# Mutating an antibody Fv against succinate dehydrogenase assembly factor 2

The target is mitochondrial succinate dehydrogenase assembly factor 2 from Cucujiformia, possibly a single domain of it.

Target sequence: MLENDLLLSTFVAKYLESFSLEQIEDYDKLINGPSNDWDIYYWASDIKPVPEEYDHEVMKMLRLHCKNLNKESRIRQPDLN

Starting heavy and light chains, each numbered sequentially: VH: QVQLQQSDAELVKPGASVKISCKASGYTNTYYDMHWVKQKPEQGLEWIGYIFLESGTTKYNEKFKGKATLTADKSSSTAYMQLNSLTSEDSAVYFCKMYGGAYWGQGTTLTVSS VL: DIVMTQSQKFMSTSLGNRVSVTCKASQNIDNYLAWFQQKPGQSPKTLIYSASNRYSGVPDRFTGSGSGTDFTLTINNVQSEDLAEYFCQQYQSYPLTFGGGTKLEIK

Folding the sequences together gives this model.
């Protein structure tokens, strides 16, 4: 799913280096747990409730990242000179 | 250990408004959803909505749009629910609940009486 | 909205017995179901998530089972402190919805 790939790739690019071991494990469970890539997008975009078993800090960061991506696409980035 | 402390019971007249607070202590960040739940005396539970403290994003049960307004002060880790145009049907115990981790406030009893 | 039905409003049992509280969803919710316990005069306490996973500190005599639309909370070796009302709740779809509750009495 293209939206999910963009969401996850930009999330990893922004946060991966700062993740603790626990955060990496939570991220791995999220990516490897759901049988449907649409579900991760639906949870991150708040279309569906996040399941209790995935409602950890990494998921909350992903939800905020999803909201910030939408906000950034509306707000024109300053040009780098 | 996370604890949710709600404001005291309220006795109000029909037509008034009330603002119930829920303060989280023992939790050091604002990356959480605070949910609100209505329990009518001796019966069922209804989900009202939530607020994500970090961003202020809200989601409401359609039944409570216009009745409830959810806000938060993330600097004090406090969520608020305002209930407007009160009627006897709004008499209930209201709980805040932090989603994930299963922490519930002690409840705030609202009595709307003429 | 997904309607959650607990067909038994009251149940009575004796200490040490096994009881089962049932919950039926009006449509498939996979395993996105929680069970709560509410003792008289107290706020609810979460017992089970994902239909069958116990929260930390919940005695192992509480077990959850089921998936799809039919769910069961089983209490083995009922203790006096299990006097409470039990609710199911689905979290598959908004709005989040609760069952009507089952009051367990211990005679």
């Amino acid at each position: 799913m293209l939206e999910n790939d963009l969401l996850l790739s930009t999330f990893v690019a922004k946060y991966l280096e700062s993740f603790s071991l626990e955060q990496i494990e939570d991220y791995d469970k999220l990516i490897n747990g759901p049988s449907n890539d649409w579900d991760i997008y639906y949870w991150a975009s708040d279309i569906k409730p996040v399941p209790e078993e995935y409602d950890h800090e990494v998921m909350k960061m992903l939800r905020l990242h999803c909201k910030n991506l939408n906000k950034e696409s509306r707000i024109r980035q300053p040009d780098l000179n | 250990q996370v604890q949710l402390q709600q404001s005291d019971a309220e006795l109000v007249k029909p037509g008034a408004s009330v603002k119930i607070s829920c303060k989280a202590s023992g939790y050091t960040n604002t990356y959480y959803d605070m949910h609100w739940v209505k329990q009518k005396p001796e019966q069922g539970l209804e989900w009202i909505g939530y607020i994500f403290l970090e961003s202020g994003t809200t989601k409401y049960n359609e039944k409570f749009k216009g009745k409830a307004t959810l806000t938060a002060d993330k600097s004090s880790s406090t969520a608020y629910m305002q209930l407007n145009s009160l009627t006897s049907e709004d008499s209930a115990v209201y709980f805040c609940k932090m989603y994930g981790g299963a922490y519930w406030g002690q409840g705030t009893t609202l009595t709307v009486s003429s | 909205d997904i309607v959650m039905t607990q067909s038994q409003k009251f149940m009575s049992t004796s200490l040490g017995n096994r009881v089962s509280v049932t919950c039926k969803a009006s449509q498939n919710i996979d395993n996105y179901l929680a069970w709560f316990q509410q003792k008289p005069g107290q706020s609810p306490k979460t017992l089970i998530y994902s239909a069958s996973n116990r929260y930390s500190g919940v005695p192992d005599r509480f077990t959850g089972s089921g998936s799809g639309t039919d769910f069961t909370l089983t209490i083995n070796n009922v203790q006096s402190e299990d006097l409470a009302e039990y609710f199911c709740q689905q979290y598959q779809s908004y709005p989040l919805t609760f069952g009507g509750g089952t009051k367990l009495e211990i005679k």

Every structure and binding outcome here is a prediction from a computed model, not a measurement.

1. Heavy Tyr50, in CDR-H2, hydrogen-bonds to target Asp46. Does Tyr50→Leu help or hurt? Result: It hurts predicted binding badly, and the starting design remains the parent, the best design so far. The variant cannot be placed reliably on the target. Leucine has neither the hydroxyl nor the reach of tyrosine, so losing the bond to Asp46 is a plausible cause.

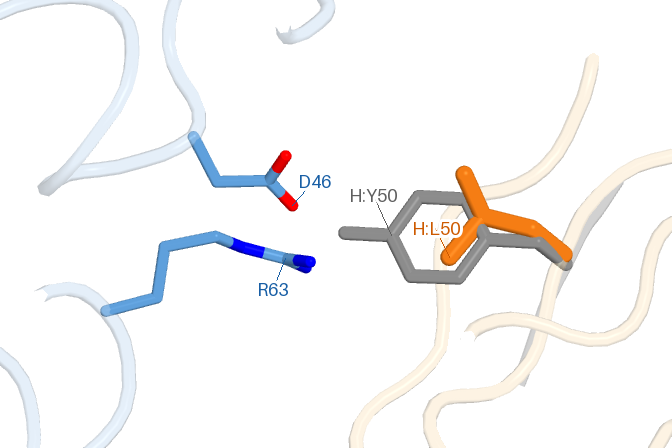
Heavy Tyr50→Leu near target Asp46 and Arg63, with the old side chain gray, the new one orange and target residues blue. Each close-up shows one of several predicted models, with close polar atoms joined by dashes; some don't hold up in repeat predictions, and the text doesn't count them.

2. Heavy Tyr31 rests against Lys60, Met61 and Leu64 on a target helix, and heavy Ser55 touches target Lys67. Does combining Tyr31→Gln with Ser55→Asp sacrifice binding strength? Result: No, predicted strength improves, and both mutations enter the parent. Gln31 touches Lys60 and Leu64 and makes a backbone hydrogen bond with Lys60, while heavy Asp55 forms a salt bridge with Lys67. Light Tyr32 also gains contact with target Glu53. The new charge pair may help, but this round cannot separate the two mutations.

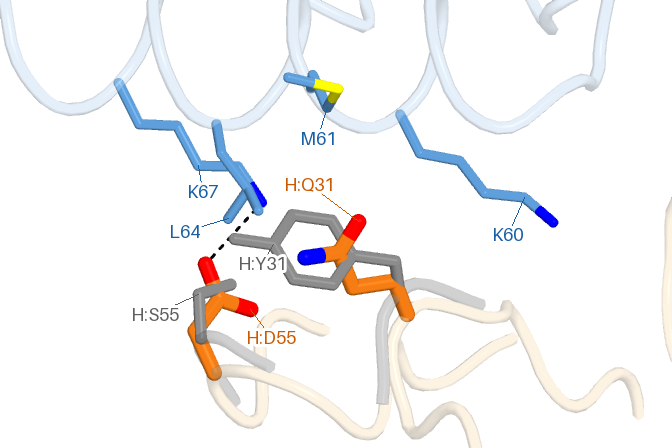
Heavy Tyr31→Gln and Ser55→Asp with target Lys60, Met61, Leu64 and Lys67.

3. Heavy Lys97, in CDR-H3, forms a salt bridge with target Glu52. Where does Lys97→Leu belong: stronger binder, weaker binder or no change? Result: A much weaker binder is predicted, and the parent stays. No dependable model of the complex emerges. Leucine probably deprives this acidic target loop of a positive partner.

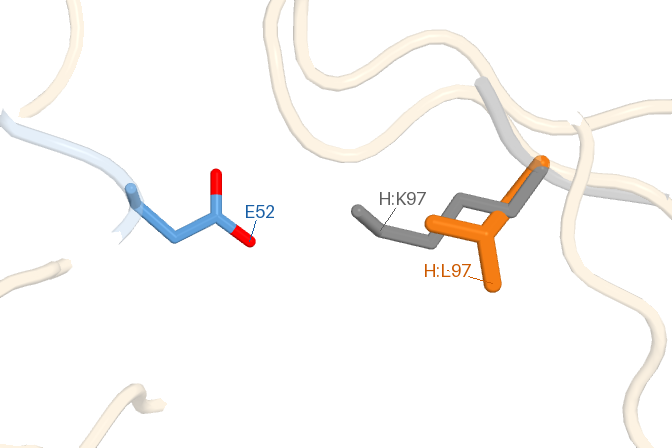
Heavy Lys97→Leu with target Glu52.

4. Light Tyr94, in CDR-L3, hydrogen-bonds to target Asp46 and lies along the loop from Asp46 to Pro49. If we introduce Tyr94→His, should we expect the binder to improve? Result: No, expect a steep decline, so the parent keeps tyrosine. How the variant would sit on the target is uncertain. Histidine is also aromatic and polar, but it may be too short to cover the loop and reach Asp46.

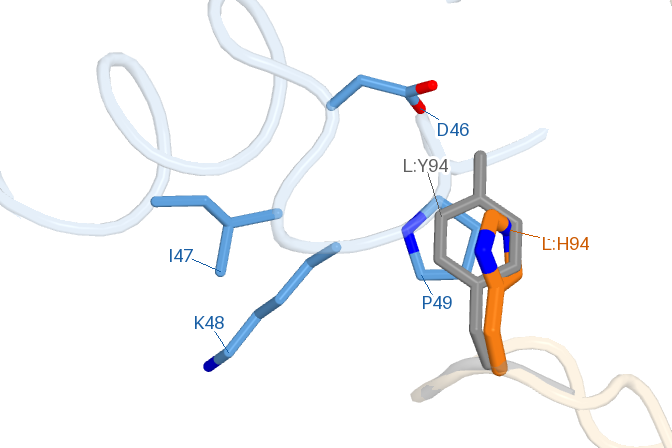
Light Tyr94→His with target Asp46, Ile47, Lys48 and Pro49.

5. Heavy Tyr99, in CDR-H3, hydrogen-bonds to the backbone of target Val50 and touches target Val50, Glu52 and Asp55. Does Tyr99→Arg help or hurt? Result: It helps predicted binding and is carried forward. Arginine keeps the backbone bond and adds a salt bridge with Glu52, which light Tyr55 now leans against. Heavy Lys97 loses its own bridge to Glu52, and heavy Gln31 its backbone bond with target Lys60. Arginine likely suits this loop by offering both a hydrogen-bond donor and a positive charge.

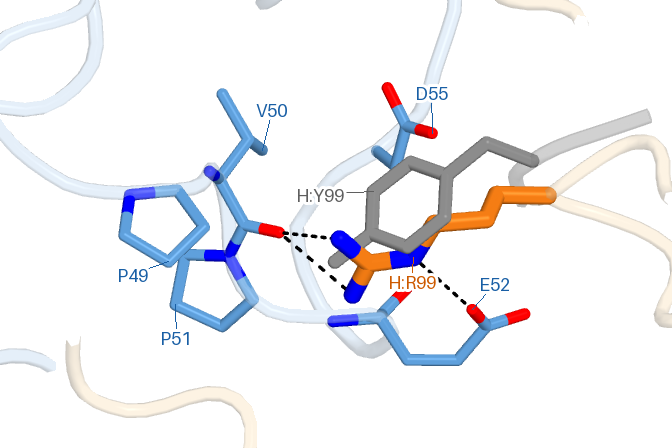
Heavy Tyr99→Arg with target Pro49, Val50, Pro51, Glu52 and Asp55.

6. Light Tyr55, in CDR-L2, touches target Glu52 and hydrogen-bonds to it. Does Tyr55→Arg sacrifice binding strength? Result: No, predicted strength is roughly preserved, though without a gain the parent stays. The arginine forms a salt bridge with Glu52. That may add little because heavy Arg99 already pairs with the same carboxylate.

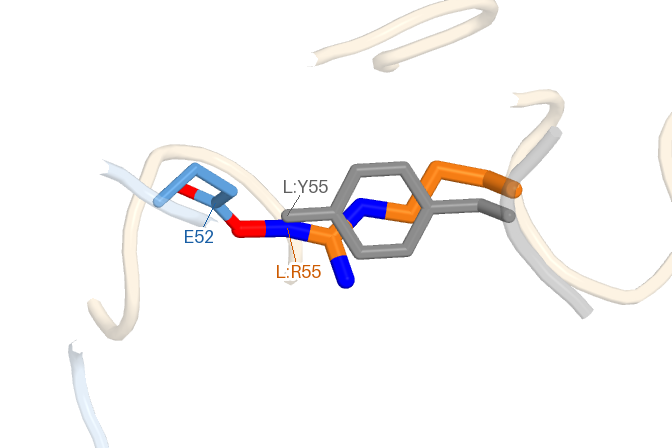
Light Tyr55→Arg with target Glu52.

7. Heavy Asp33, in CDR-H1, forms a salt bridge with target Arg63 but also sits near the like charge of target Asp55. Does Asp33→Leu give a stronger binder, a weaker binder or no change? Result: A far weaker binder is predicted, and the mutation is dropped. The model finds no convincing bound arrangement. The attraction to Arg63 seems to be worth more than any relief from repulsion.

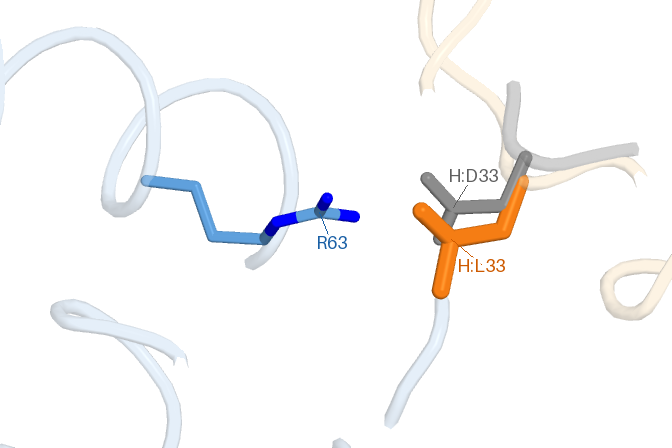
Heavy Asp33→Leu with target Arg63.

8. Heavy Gln31, in CDR-H1, now touches only target Lys60. If we introduce Gln31→Tyr, restoring the starting residue, should we expect improvement? Result: Yes, a large improvement is expected, and this becomes the parent. Tyrosine spreads across target Glu57, Lys60, Met61 and Leu64. Heavy Asn29 now reaches Glu57 and heavy Asp33 gains a salt bridge with Lys60, although some CDR-H2 packing against target Asp46 and Leu64 is lost. The broad ring probably covers the helix's nonpolar patch better than glutamine does. This suggests that heavy Ser55→Asp drives the gain in round 2, though it is never tested alone.

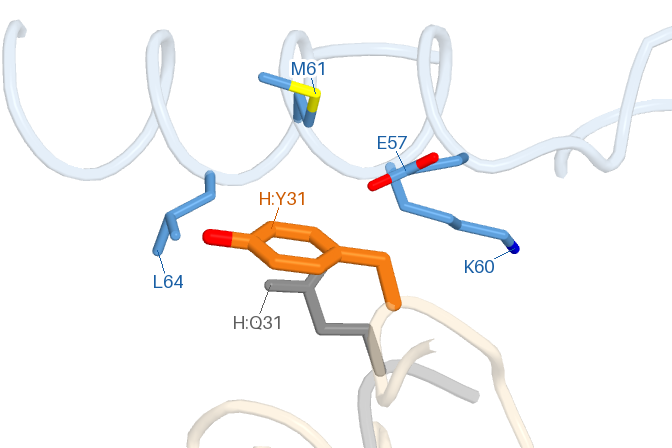
Heavy Gln31→Tyr with target Glu57, Lys60, Met61 and Leu64.

9. Light Ser93, in CDR-L3, only grazes target Pro49. Does Ser93→Gly help or hurt? Result: Neither, according to the prediction, and the parent is unchanged. Glycine makes similarly faint contact with Pro49, so the serine side chain appears to contribute little.

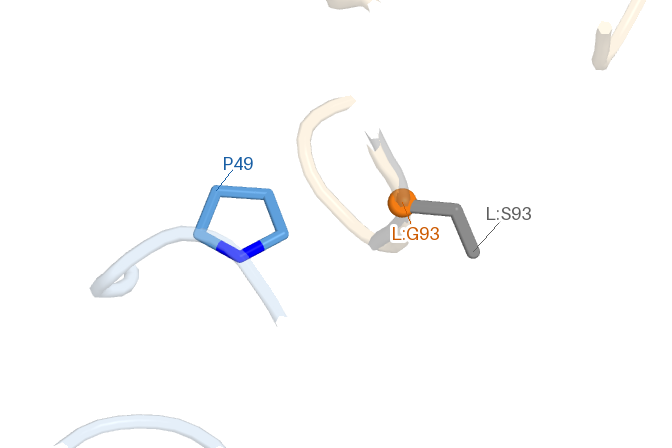
Light Ser93→Gly with target Pro49.

10. Heavy Phe52, in CDR-H2, lies against target Lys60, and light Tyr55 hydrogen-bonds to target Glu52. Does pairing heavy Phe52→Ile with light Tyr55→Ala sacrifice binding strength? Result: Yes, much of the predicted strength is lost, and neither mutation is kept. Isoleucine just brushes target Arg63, and alanine has no lasting contact. Heavy Asn29, Asp33 and Tyr50 lose packing against target Glu57, Lys60 and Arg63, respectively. Removing the phenyl ring may loosen the fit along the helix, but either mutation could contribute.

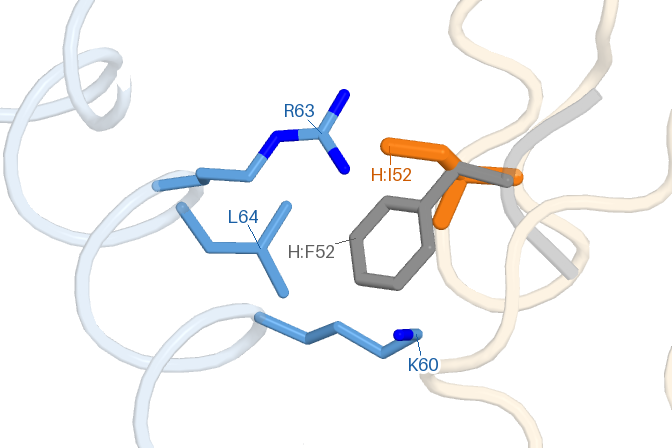
Heavy Phe52→Ile with target Lys60, Arg63 and Leu64.

11. Heavy Asn29, in CDR-H1, touches target Glu57. Which bin fits Asn29→Phe: stronger binder, weaker binder or no change? Result: Weaker binder, as modelled, so asparagine stays. Phenylalanine finds no stable partner on the target. Heavy Tyr31 gains a hydrogen bond to Glu57 but loses contact with target Lys60 and Met61, and heavy Asp33 loses its packing against Lys60. The bulky ring may shift the loop, at a cost that new contacts from heavy Tyr32 and Phe52 do not repay.

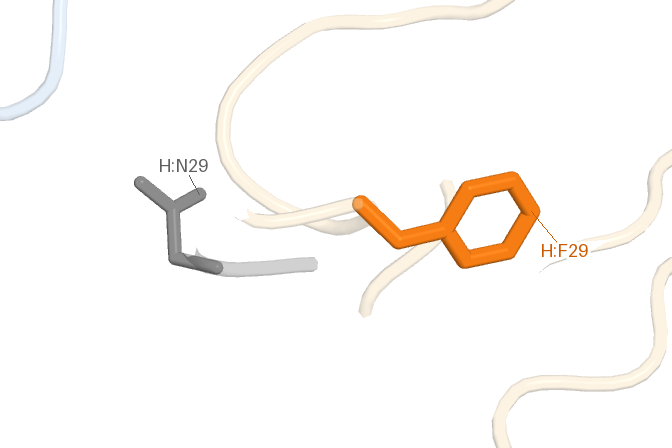
Heavy Asn29→Phe, with no target residue near enough to be drawn.

12. Light Tyr94 still covers target Asp46 through Pro49 and hydrogen-bonds to Asp46. Should we expect Tyr94→Val to improve the binder? Result: No, expect a large decline, and the parent stands. The antibody adopts a different pose, in which Val94 makes a backbone hydrogen bond with target Glu52. Together with round 4, this suggests that the original arrangement depends on tyrosine's length, ring and hydroxyl.

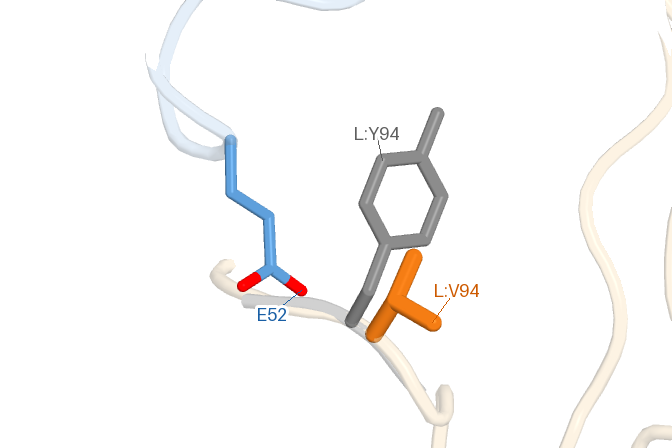
Light Tyr94→Val with target Glu52.

13. Light Gln92, in CDR-L3, makes glancing contact with target Lys48 and Pro49. Does Gln92→Glu help or hurt? Result: Neither, as predicted binding is about the same, and the parent keeps glutamine. Glutamate does form a salt bridge with Lys48. At the edge of an interface, competition from water may leave such a pair with little net value.

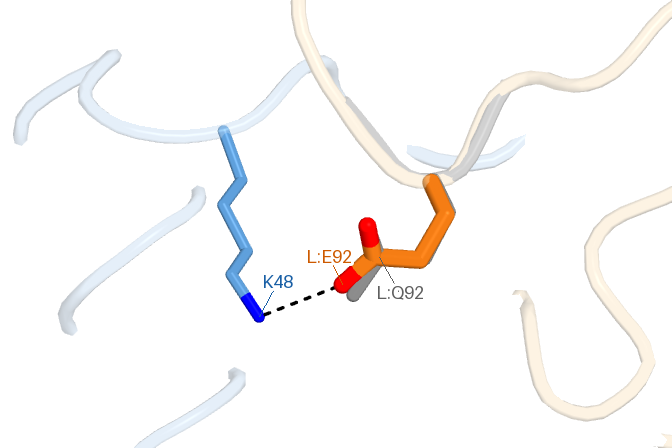
Light Gln92→Glu with target Lys48.

14. Light Tyr55 retains its hydrogen bond to target Glu52 in the parent. Does Tyr55→Glu sacrifice binding strength? Result: No, computed strength holds about level, and the parent stays. The new glutamate makes no persistent target contact. Since both arginine and glutamate are tolerated here, the tyrosine's hydrogen bond looks dispensable.

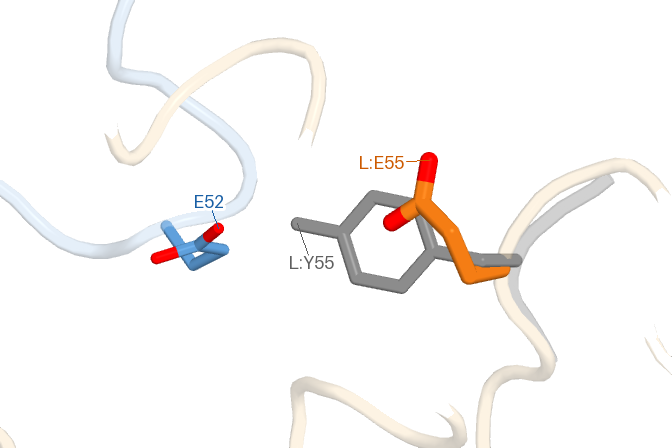
Light Tyr55→Glu with target Glu52.

15. Heavy Phe52 rests on target Lys60, while light Ser93 skims target Pro49. Do heavy Phe52→Leu and light Ser93→Leu together give a stronger binder, a weaker binder or no change? Result: A much weaker binder is predicted, and both are discarded. Heavy Leu52 has no consistent contact, while light Leu93 meets target Lys48. Packing is gained at target Asp46 and Glu53, but heavy Asn29 leaves target Glu57, and heavy Asp33 loses its packing and salt bridge with Lys60. The resemblance to round 10 points to the missing phenyl ring, although neither round isolates it.

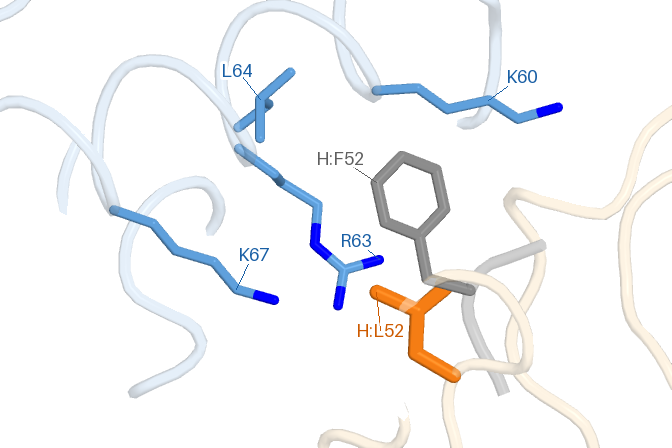
Heavy Phe52→Leu with target Lys60, Arg63, Leu64 and Lys67.

The best design overall is the parent from round 8, which is predicted to bind far better than the start. It differs only by heavy Ser55→Asp and heavy Tyr99→Arg, because heavy position 31 is back to tyrosine.

Final sequences: VH: QVQLQQSDAELVKPGASVKISCKASGYTNTYYDMHWVKQKPEQGLEWIGYIFLEDGTTKYNEKFKGKATLTADKSSSTAYMQLNSLTSEDSAVYFCKMRGGAYWGQGTTLTVSS VL: DIVMTQSQKFMSTSLGNRVSVTCKASQNIDNYLAWFQQKPGQSPKTLIYSASNRYSGVPDRFTGSGSGTDFTLTINNVQSEDLAEYFCQQYQSYPLTFGGGTKLEIK

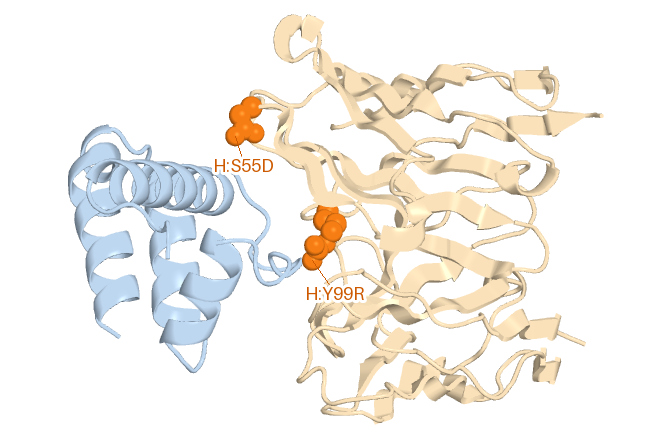
The final complex, with the target pale blue, the binder pale orange and the side chains that differ from the start as orange spheres.

What does this target want from a binder? Along the target helix from Glu57 to Lys67, the predictions favor aromatic rings alongside acidic side chains. Heavy Tyr31 covers the patch around target Met61 and Leu64, and heavy Phe52 probably supports the fit at target Lys60. Heavy Asp33 pairs with target Lys60 and Arg63, and heavy Asp55 with target Lys67.

Along the target loop from Asp46 to Glu53, they favor tyrosines at heavy 50 and light 94, both hydrogen-bonding to Asp46, and positive side chains near Glu52. Heavy Arg99 supplies that salt bridge in the final design, and heavy Lys97 appears important in the earlier parent where it is tested.

The predictions argue against aliphatic replacements for these tyrosines and charges, histidine at light 94, and a bulky ring at heavy 29. Light 55, 92 and 93 tolerate the single mutations tried but gain nothing from them, so an extra salt bridge does not by itself promise stronger predicted binding.